# A minibinder against an AsnC family transcriptional regulator

The binder covers a surface where a helix lies beside an exposed β-strand edge. Hydrophobic side chains line the seam between them, with acidic residues and histidines around it. This surface belongs to an AsnC family transcriptional regulator from an unclassified Mesorhizobium.

Target sequence: MQGSRTARVPRPIFEGSITGVFVEVRLDHTAPHVFDRFAEAVAKAPEIIECHMVIGGFDYLVKARIADMATFQEFLQRVILPLPGVRETHRFASIGDVKPDALLPL

Starting binder, 84 residues: SISYADLSPEDKAAFDRARRLVRQGPEAMRQGLKLFAERFPDERYAAAADEFLRFLREDLGYERALISFNGNSMEIVLPLFPNQ

A model of the two together, with the target as the first chain:
Amino acid sequence: MQGSRTARVPRPIFEGSITGVFVEVRLDHTAPHVFDRFAEAVAKAPEIIECHMVIGGFDYLVKARIADMATFQEFLQRVILPLPGVRETHRFASIGDVKPDALLPL
Amino acid sequence: SISYADLSPEDKAAFDRARRLVRQGPEAMRQGLKLFAERFPDERYAAAADEFLRFLREDLGYERALISFNGNSMEIVLPLFPNQ
């Protein structure tokens, strides 16, 4: 007899199942048309829900939705690092859905 | 603080060039924002920066665009696409 008959009650609310993450991105400015190519690629990436051009620091702040933090490294390797010209990334994680927009830098 | 109206003719031309560049797609947009931040870098230009920010938000639709001053430098954050 299998002992795996225990049913898991799903977590009932939306806030616990979606994780927002922020990634600071620096591009290789010597690559041709890199900002145009980056913007085009970002527009096609469904995991990226916001992308902000930044002057005075790094180049872009990317907000993405991922299933959970355990999948973050795979997301970074599959979605962010292949974007045109990406040289460097630095991560900020949100603490879930509480105040995702409040974490944007000012 | 110094508004657009208070700018010298050369500074008005730089302001106007930054506005034109920002309309032209990501490469030129970055050039225009850098030009603006380098030419008008601190809170002496707060009024002109507010006018530029209103242009970004109201004329171009970047409603969540931000400009802030960090000592003697300017930081600009611009949503890559309008209405993000």

The binder's second strand pairs with the target's backbone at M53 and I55, its second helix rests against target F35, A39 and M53, and its C-terminal loop reaches target V42, A43 and C51. All structures and binding effects here are computed, not measured. Each mutant is compared with its parent, the best design up to that point.

## E75D and L80E

Together, E75D and L80E are expected to weaken binding greatly. In the parent, loop residue L80 packs against target A39, V42 and C51, while strand residue E75 only grazes target I55 and G56. The mutant cannot be placed reliably on the target. A carboxylate in leucine's hydrophobic site is a plausible cause, though the two mutations are not separated. Neither is kept.

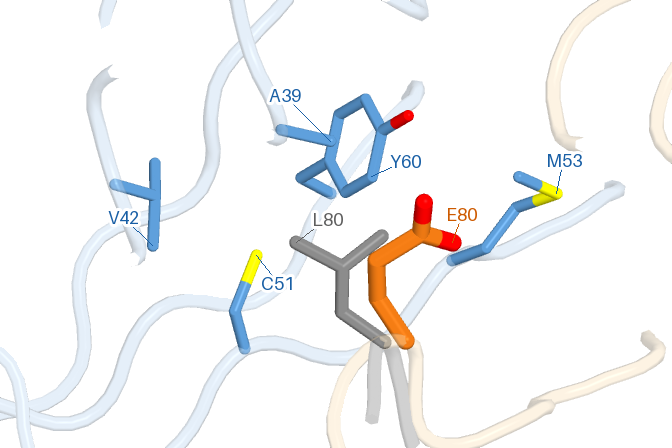
L80E near target A39, V42 and C51, with the old side chain gray, the new one orange and target residues blue. These views use one predicted model apiece and draw its polar contacts as dashes; only those that persist from model to model count as bonds in the text.

## R30A and F81N

R30A and F81N on the binder send predicted binding far below the parent's. Helix residue R30 lies against target F35 and M53 and forms a salt bridge with target D59; loop residue F81 covers target A39 and A43. No dependable bound arrangement emerges for the mutant, perhaps because both sites lose nonpolar surface. The parent stays.

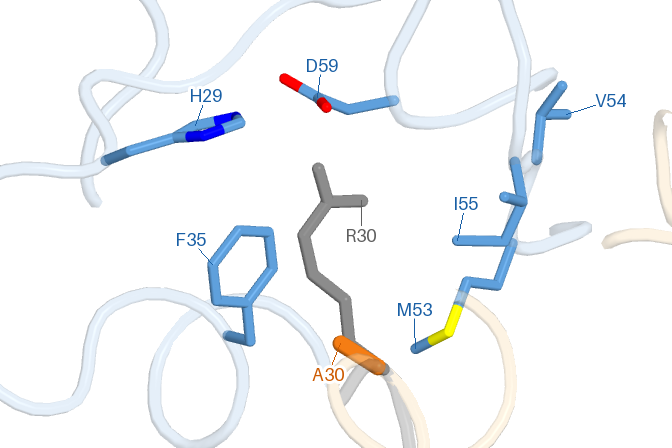
R30A, with the mutant laid onto the parent's pose, near target F35, M53 and D59.

## R64E

The predicted outcome of R64E for engagement of the target is essentially no change. The loop arginine's salt bridge with target E50 gives way to a glancing contact between glutamate and target H52. Tolerance of a charge reversal suggests that this bridge contributes little, as is common for ion pairs near solvent. R64 remains.

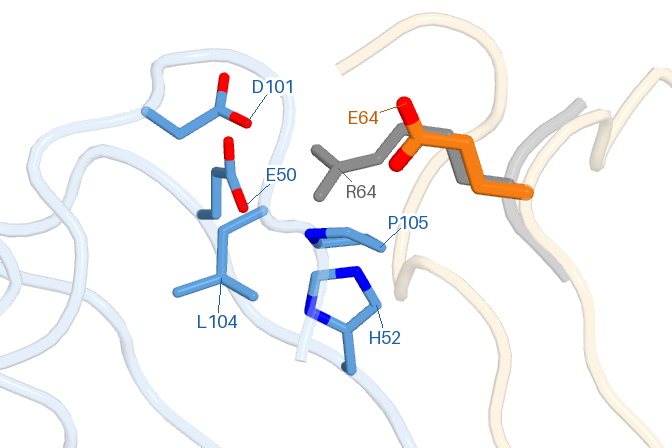
R64E beside target E50, H52 and D101.

## P26M

With P26M, modelled binding comes out far weaker than for the parent. P26, in the second helix, sits against target A39, whereas the methionine mutant has no trustworthy placement. A long, flexible side chain may not fit where the compact ring does. Proline is retained.

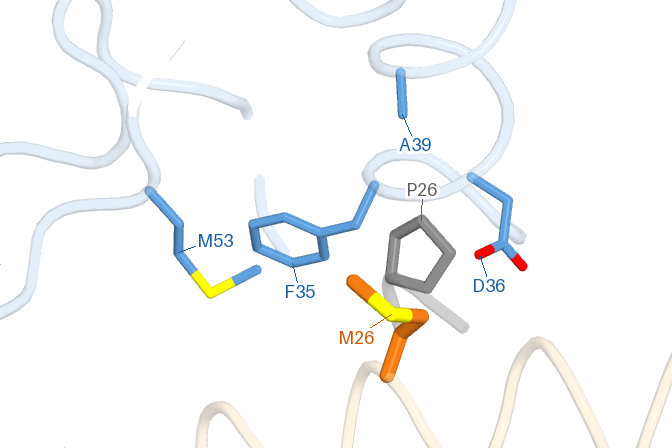
P26M facing target F35, D36 and A39.

## R30Q and E75V

Should R30Q and E75V be adopted, the target is predicted to be held more tightly. Q30 preserves the packing against target F35 and M53 without the salt bridge to D59. V75, like the glutamate, only brushes target I55 and G56, and binder F81 gains contact with target V42. Valine's preference for strands may help, but neither mutation can be credited alone. Both enter the new parent.

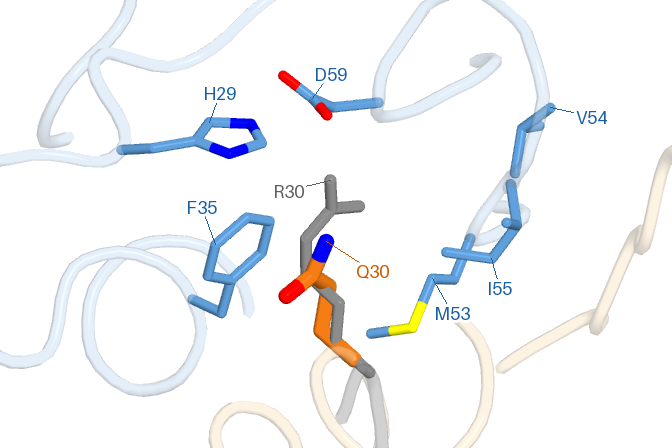
R30Q alongside target F35, M53 and D59.

## L66W and F81V

The pair L66W and F81V appears inconsequential for predicted binding. Position 66, in the binder's first strand, makes no lasting target contact with either side chain. F81 packs against target V42, A43, E50 and C51, while V81 scarcely reaches C51. The contacts do not explain why so much lost packing is tolerated. Neither mutation is carried forward.

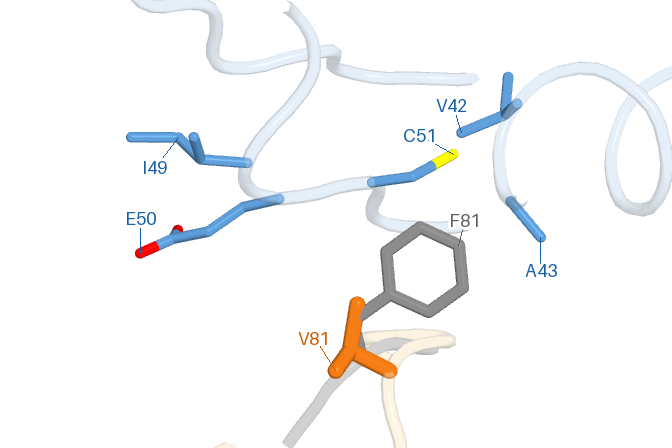
F81V near target V42, A43, E50 and C51.

## K34V

K34V is expected to leave binding about as it is. In the second helix, valine turns lysine's marginal contact with target I55 into proper packing, but binder F81 loses target V42. The gain and loss may cancel. The parent is unchanged.

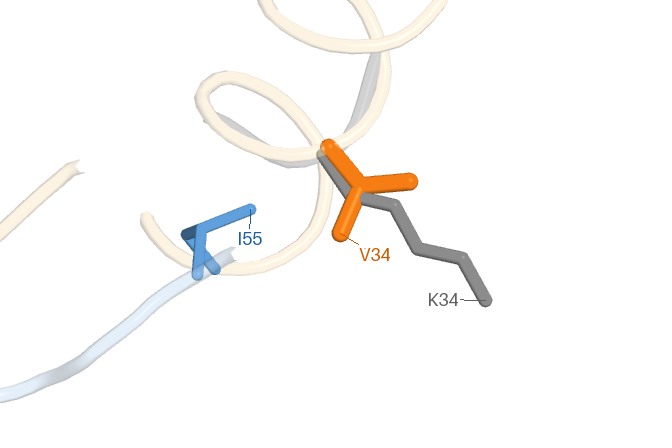
K34V next to target I55.

## L78I

L78I on the binder raises predicted binding above the parent's. Either residue makes the same backbone hydrogen bond with target M53, and the new contact lies elsewhere, between binder F81 and target I48. Isoleucine is β-branched and favors an extended backbone, so it may steady the second strand and the loop beyond. This mutant becomes the parent.

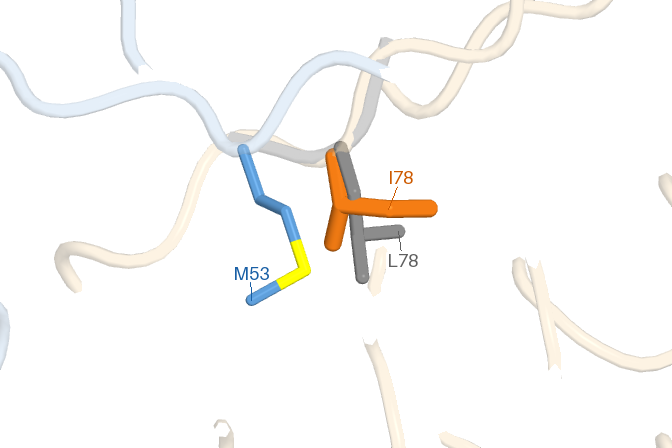
L78I beside target M53.

## P26S and M74R

The computed outcome of P26S and M74R for target engagement is a large loss. Serine replaces proline's packing against target D36 and A39 with a hydrogen bond to D36. Strand position 74 skims target I55 and G56 before and after, while binder F81 loses target I48, I49 and E50. The new bond may be a poor exchange for the ring, although M74R could also contribute. Both are discarded.

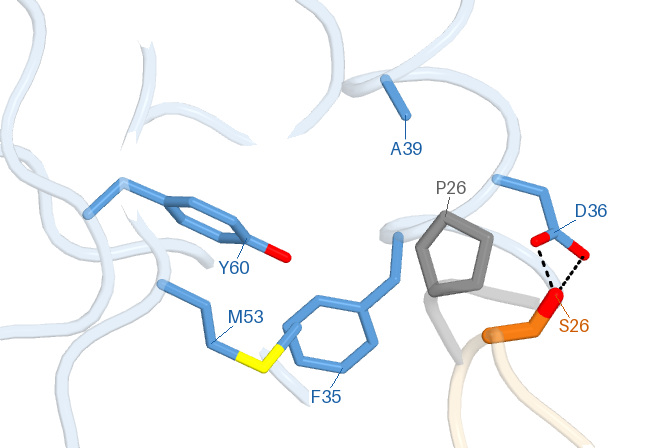
P26S opposite target F35, D36 and A39.

## V77A

With V77A, predicted binding comes out weaker than for the parent. Strand residue V77 rests on target H52 and V54; alanine contacts target L104 instead, and binder F81 loses target I48, I49 and E50. New contacts from binder L33 to target M53 and binder R64 to target E50 apparently do not compensate. Valine probably supplies both bulk and strand stability, and it stays.

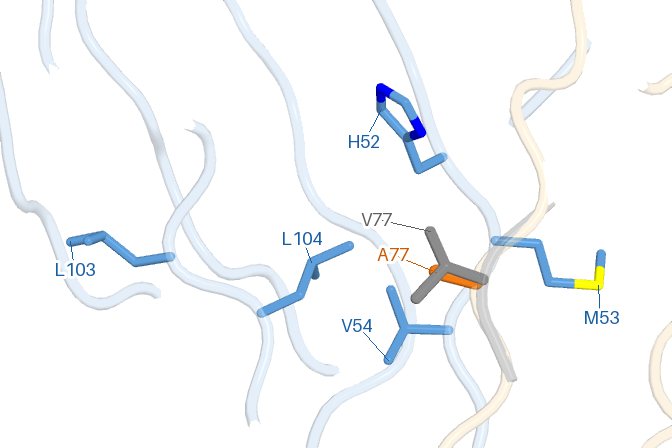
V77A among target H52, V54 and L104.

## R64F

Should R64F be adopted, the target is expected to be held more weakly. In this parent, R64 forms a salt bridge with target D101, whereas phenylalanine finds no stable partner. Binder L80 shifts from target M53 to A39 and V42, and binder F81 loses target I48 and I49. Since glutamate is tolerated in an earlier parent, polarity may matter more here than positive charge. R64 is kept.

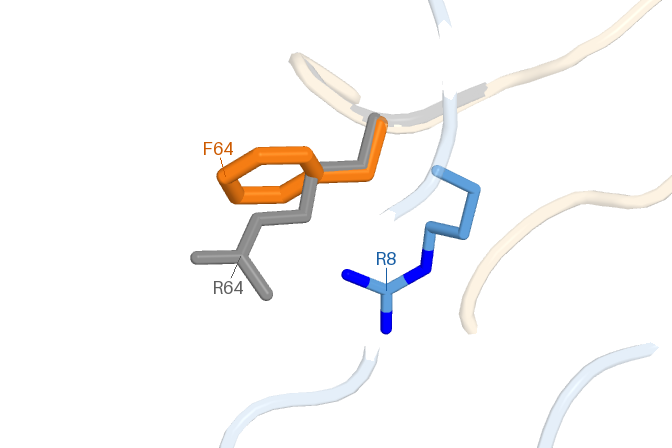
R64F, with the parent laid onto the mutant's pose, shown with target R8.

## P26G

P26G appears highly detrimental to modelled binding. Glycine retains only a faint contact with target D36 and none with A39. Neighboring binder E27 loses its hydrogen bonds to target D36, gaining one to the H33 backbone, and binder M29 leaves target M53. Alongside the methionine and serine mutants, this suggests that proline's shape and rigidity seat this part of the helix. The parent stands.

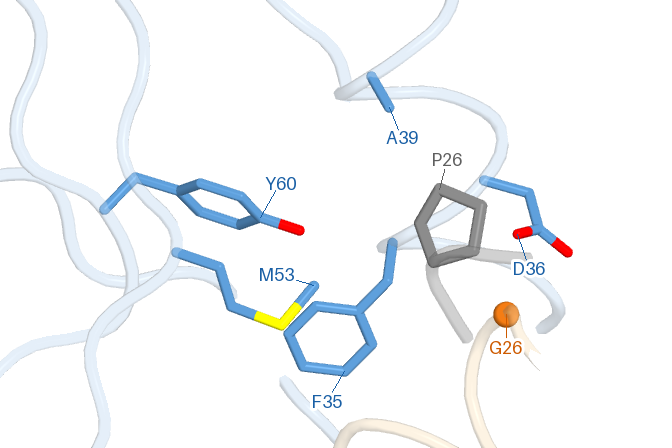
P26G near target D36, A39 and M53.

## F81I

F81I is expected to weaken binding sharply. The phenyl ring spans target V42, A43, I48, I49, E50 and C51, while isoleucine reaches only V42 and C51. Hydrophobicity alone seems insufficient in this parent. Valine's earlier tolerance is a caution, however: it comes with L66W and before L78I, so the ring's value may depend on context. F81 is retained.

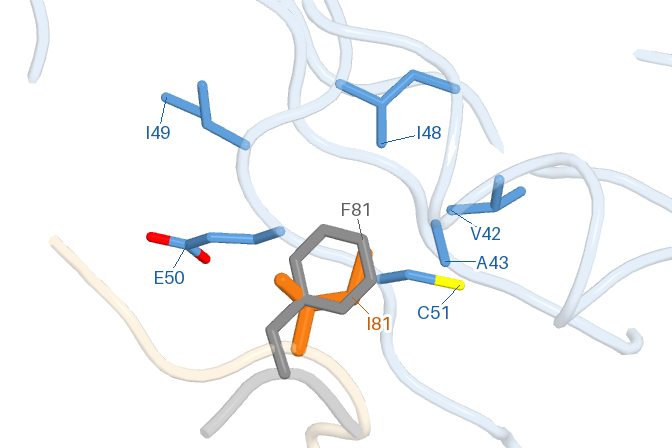
F81I against target V42, A43, I48, I49, E50 and C51.

## R20E and N70K

R20E and N70K on the binder move predicted binding up from the parent's. N70, in the first strand, has no persistent target contact, but the longer lysine donates a hydrogen bond to the backbone of target P105. Position 20, in the first helix, stays out of steady contact. The new bond is a plausible contributor, although an indirect effect of R20E cannot be excluded. Both are carried forward.

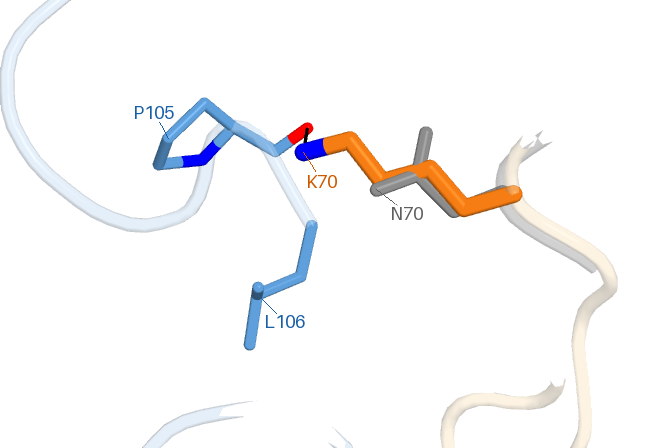
N70K beside target P105 and L106.

## A37M and V75K

The predicted outcome of A37M and V75K for engagement is a steep loss. Helix position 37 goes from grazing target I55 to packing against I55 and G56. V75, which now rests on target L106, becomes a lysine lying on target V54, and binder I76 loses its packing with target I55. Methionine may crowd the strand, or lysine may suit these nonpolar surroundings poorly. Neither is adopted.

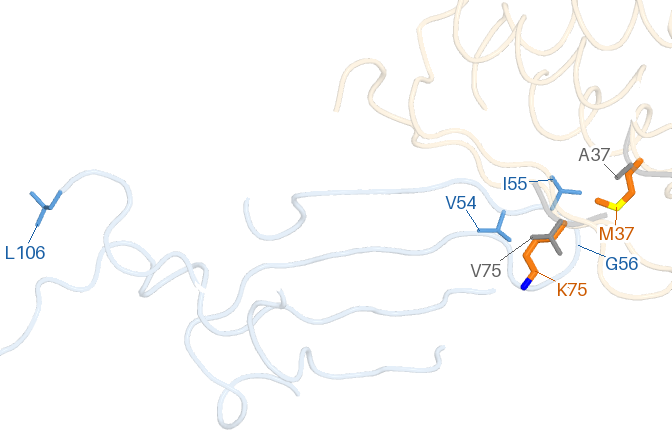
V75K and A37M around target V54, I55, G56 and L106.

## E27Y and M29L

With E27Y and M29L, computed binding comes out much weaker than for the parent. Helix residue E27 packs against target H33 and F35 and hydrogen-bonds to the backbone of V34, F35 and D36; tyrosine merely brushes D36. Position 29 keeps its contact with target M53, but binder P26 loses its packing. The carboxylate probably caps the start of the target helix, a role tyrosine would fill poorly, though M29L may share responsibility. The parent stays.

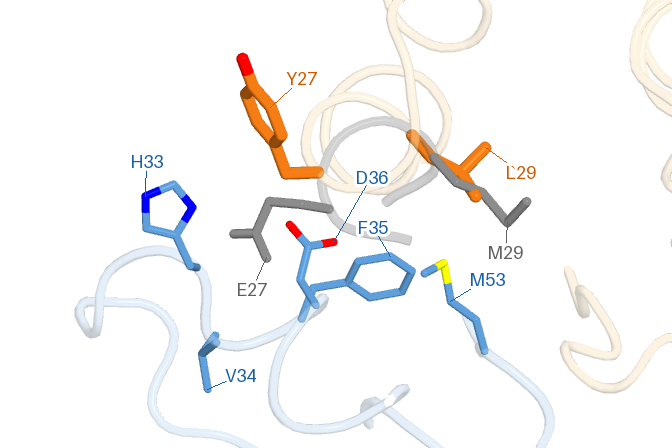
E27Y and M29L near target H33, V34, F35, D36 and M53.

## Q30H and Q84A

Should Q30H and Q84A be adopted, the target is predicted to be held about equally tightly. H30 keeps glutamine's packing with target F35 and M53 and adds I55. At the binder's C-terminus, alanine gives up Q84's packing with target E50 and hydrogen bonds to C51 and H52. New contacts, including a backbone bond between binder F81 and target C51, may offset this. Neither mutation is kept.

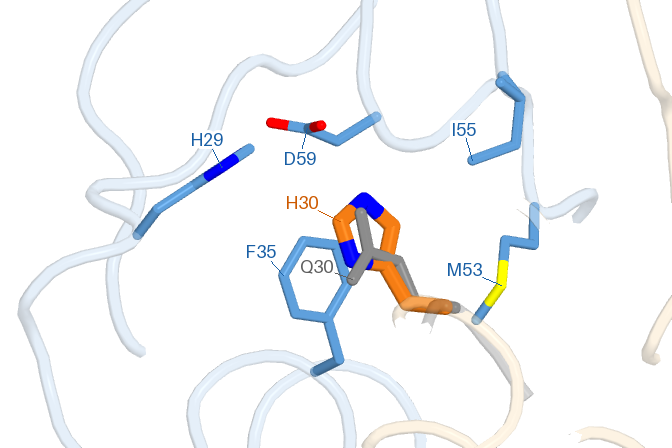
Q30H beside target F35, M53 and I55.

## The resulting design

The best design carries R20E, R30Q, N70K, E75V and L78I. Its predicted binding is far better than the starting binder's, and its interface is modelled with confidence.

Final sequence: SISYADLSPEDKAAFDRARELVRQGPEAMQQGLKLFAERFPDERYAAAADEFLRFLREDLGYERALISFKGNSMVIVIPLFPNQ

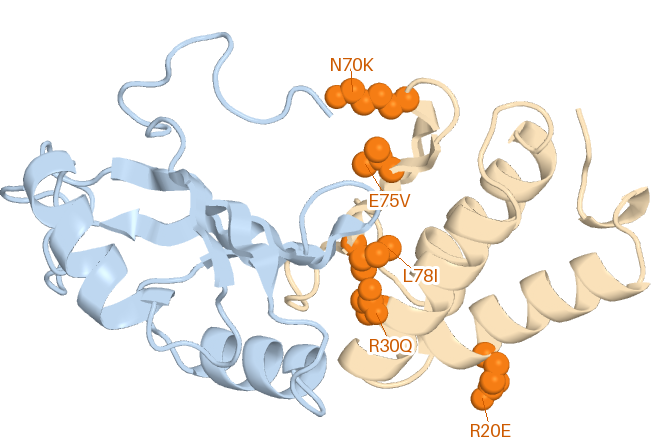
The whole final complex, with the target pale blue, the binder pale orange and side chains that differ from the start as orange spheres.

## What this target asks of a binder

The predictions favor a strand of β-branched hydrophobic residues, V75, I76, V77 and I78, that pairs with the target's backbone at M53 and I55 and covers its H52, V54 and L106. In the binder's helix, they favor proline at 26, a carboxylate at 27 for the target backbone from V34 to D36, and a side chain at 30 that can pack against target F35 and M53, with no charge required.

In the binder's loop, the preferred residues are leucine at 80 and, at least alongside I78, a broad aromatic ring at 81. A polar residue suits position 64, and lysine at 70, tested only with R20E, extends the interface to target P105.

The predictions argue against replacing binder P26, shrinking V77, or introducing F64 or I81. Less certainly, because the evidence comes from paired mutations, they also disfavor charges at 75 and 80 and the loss of E27's carboxylate.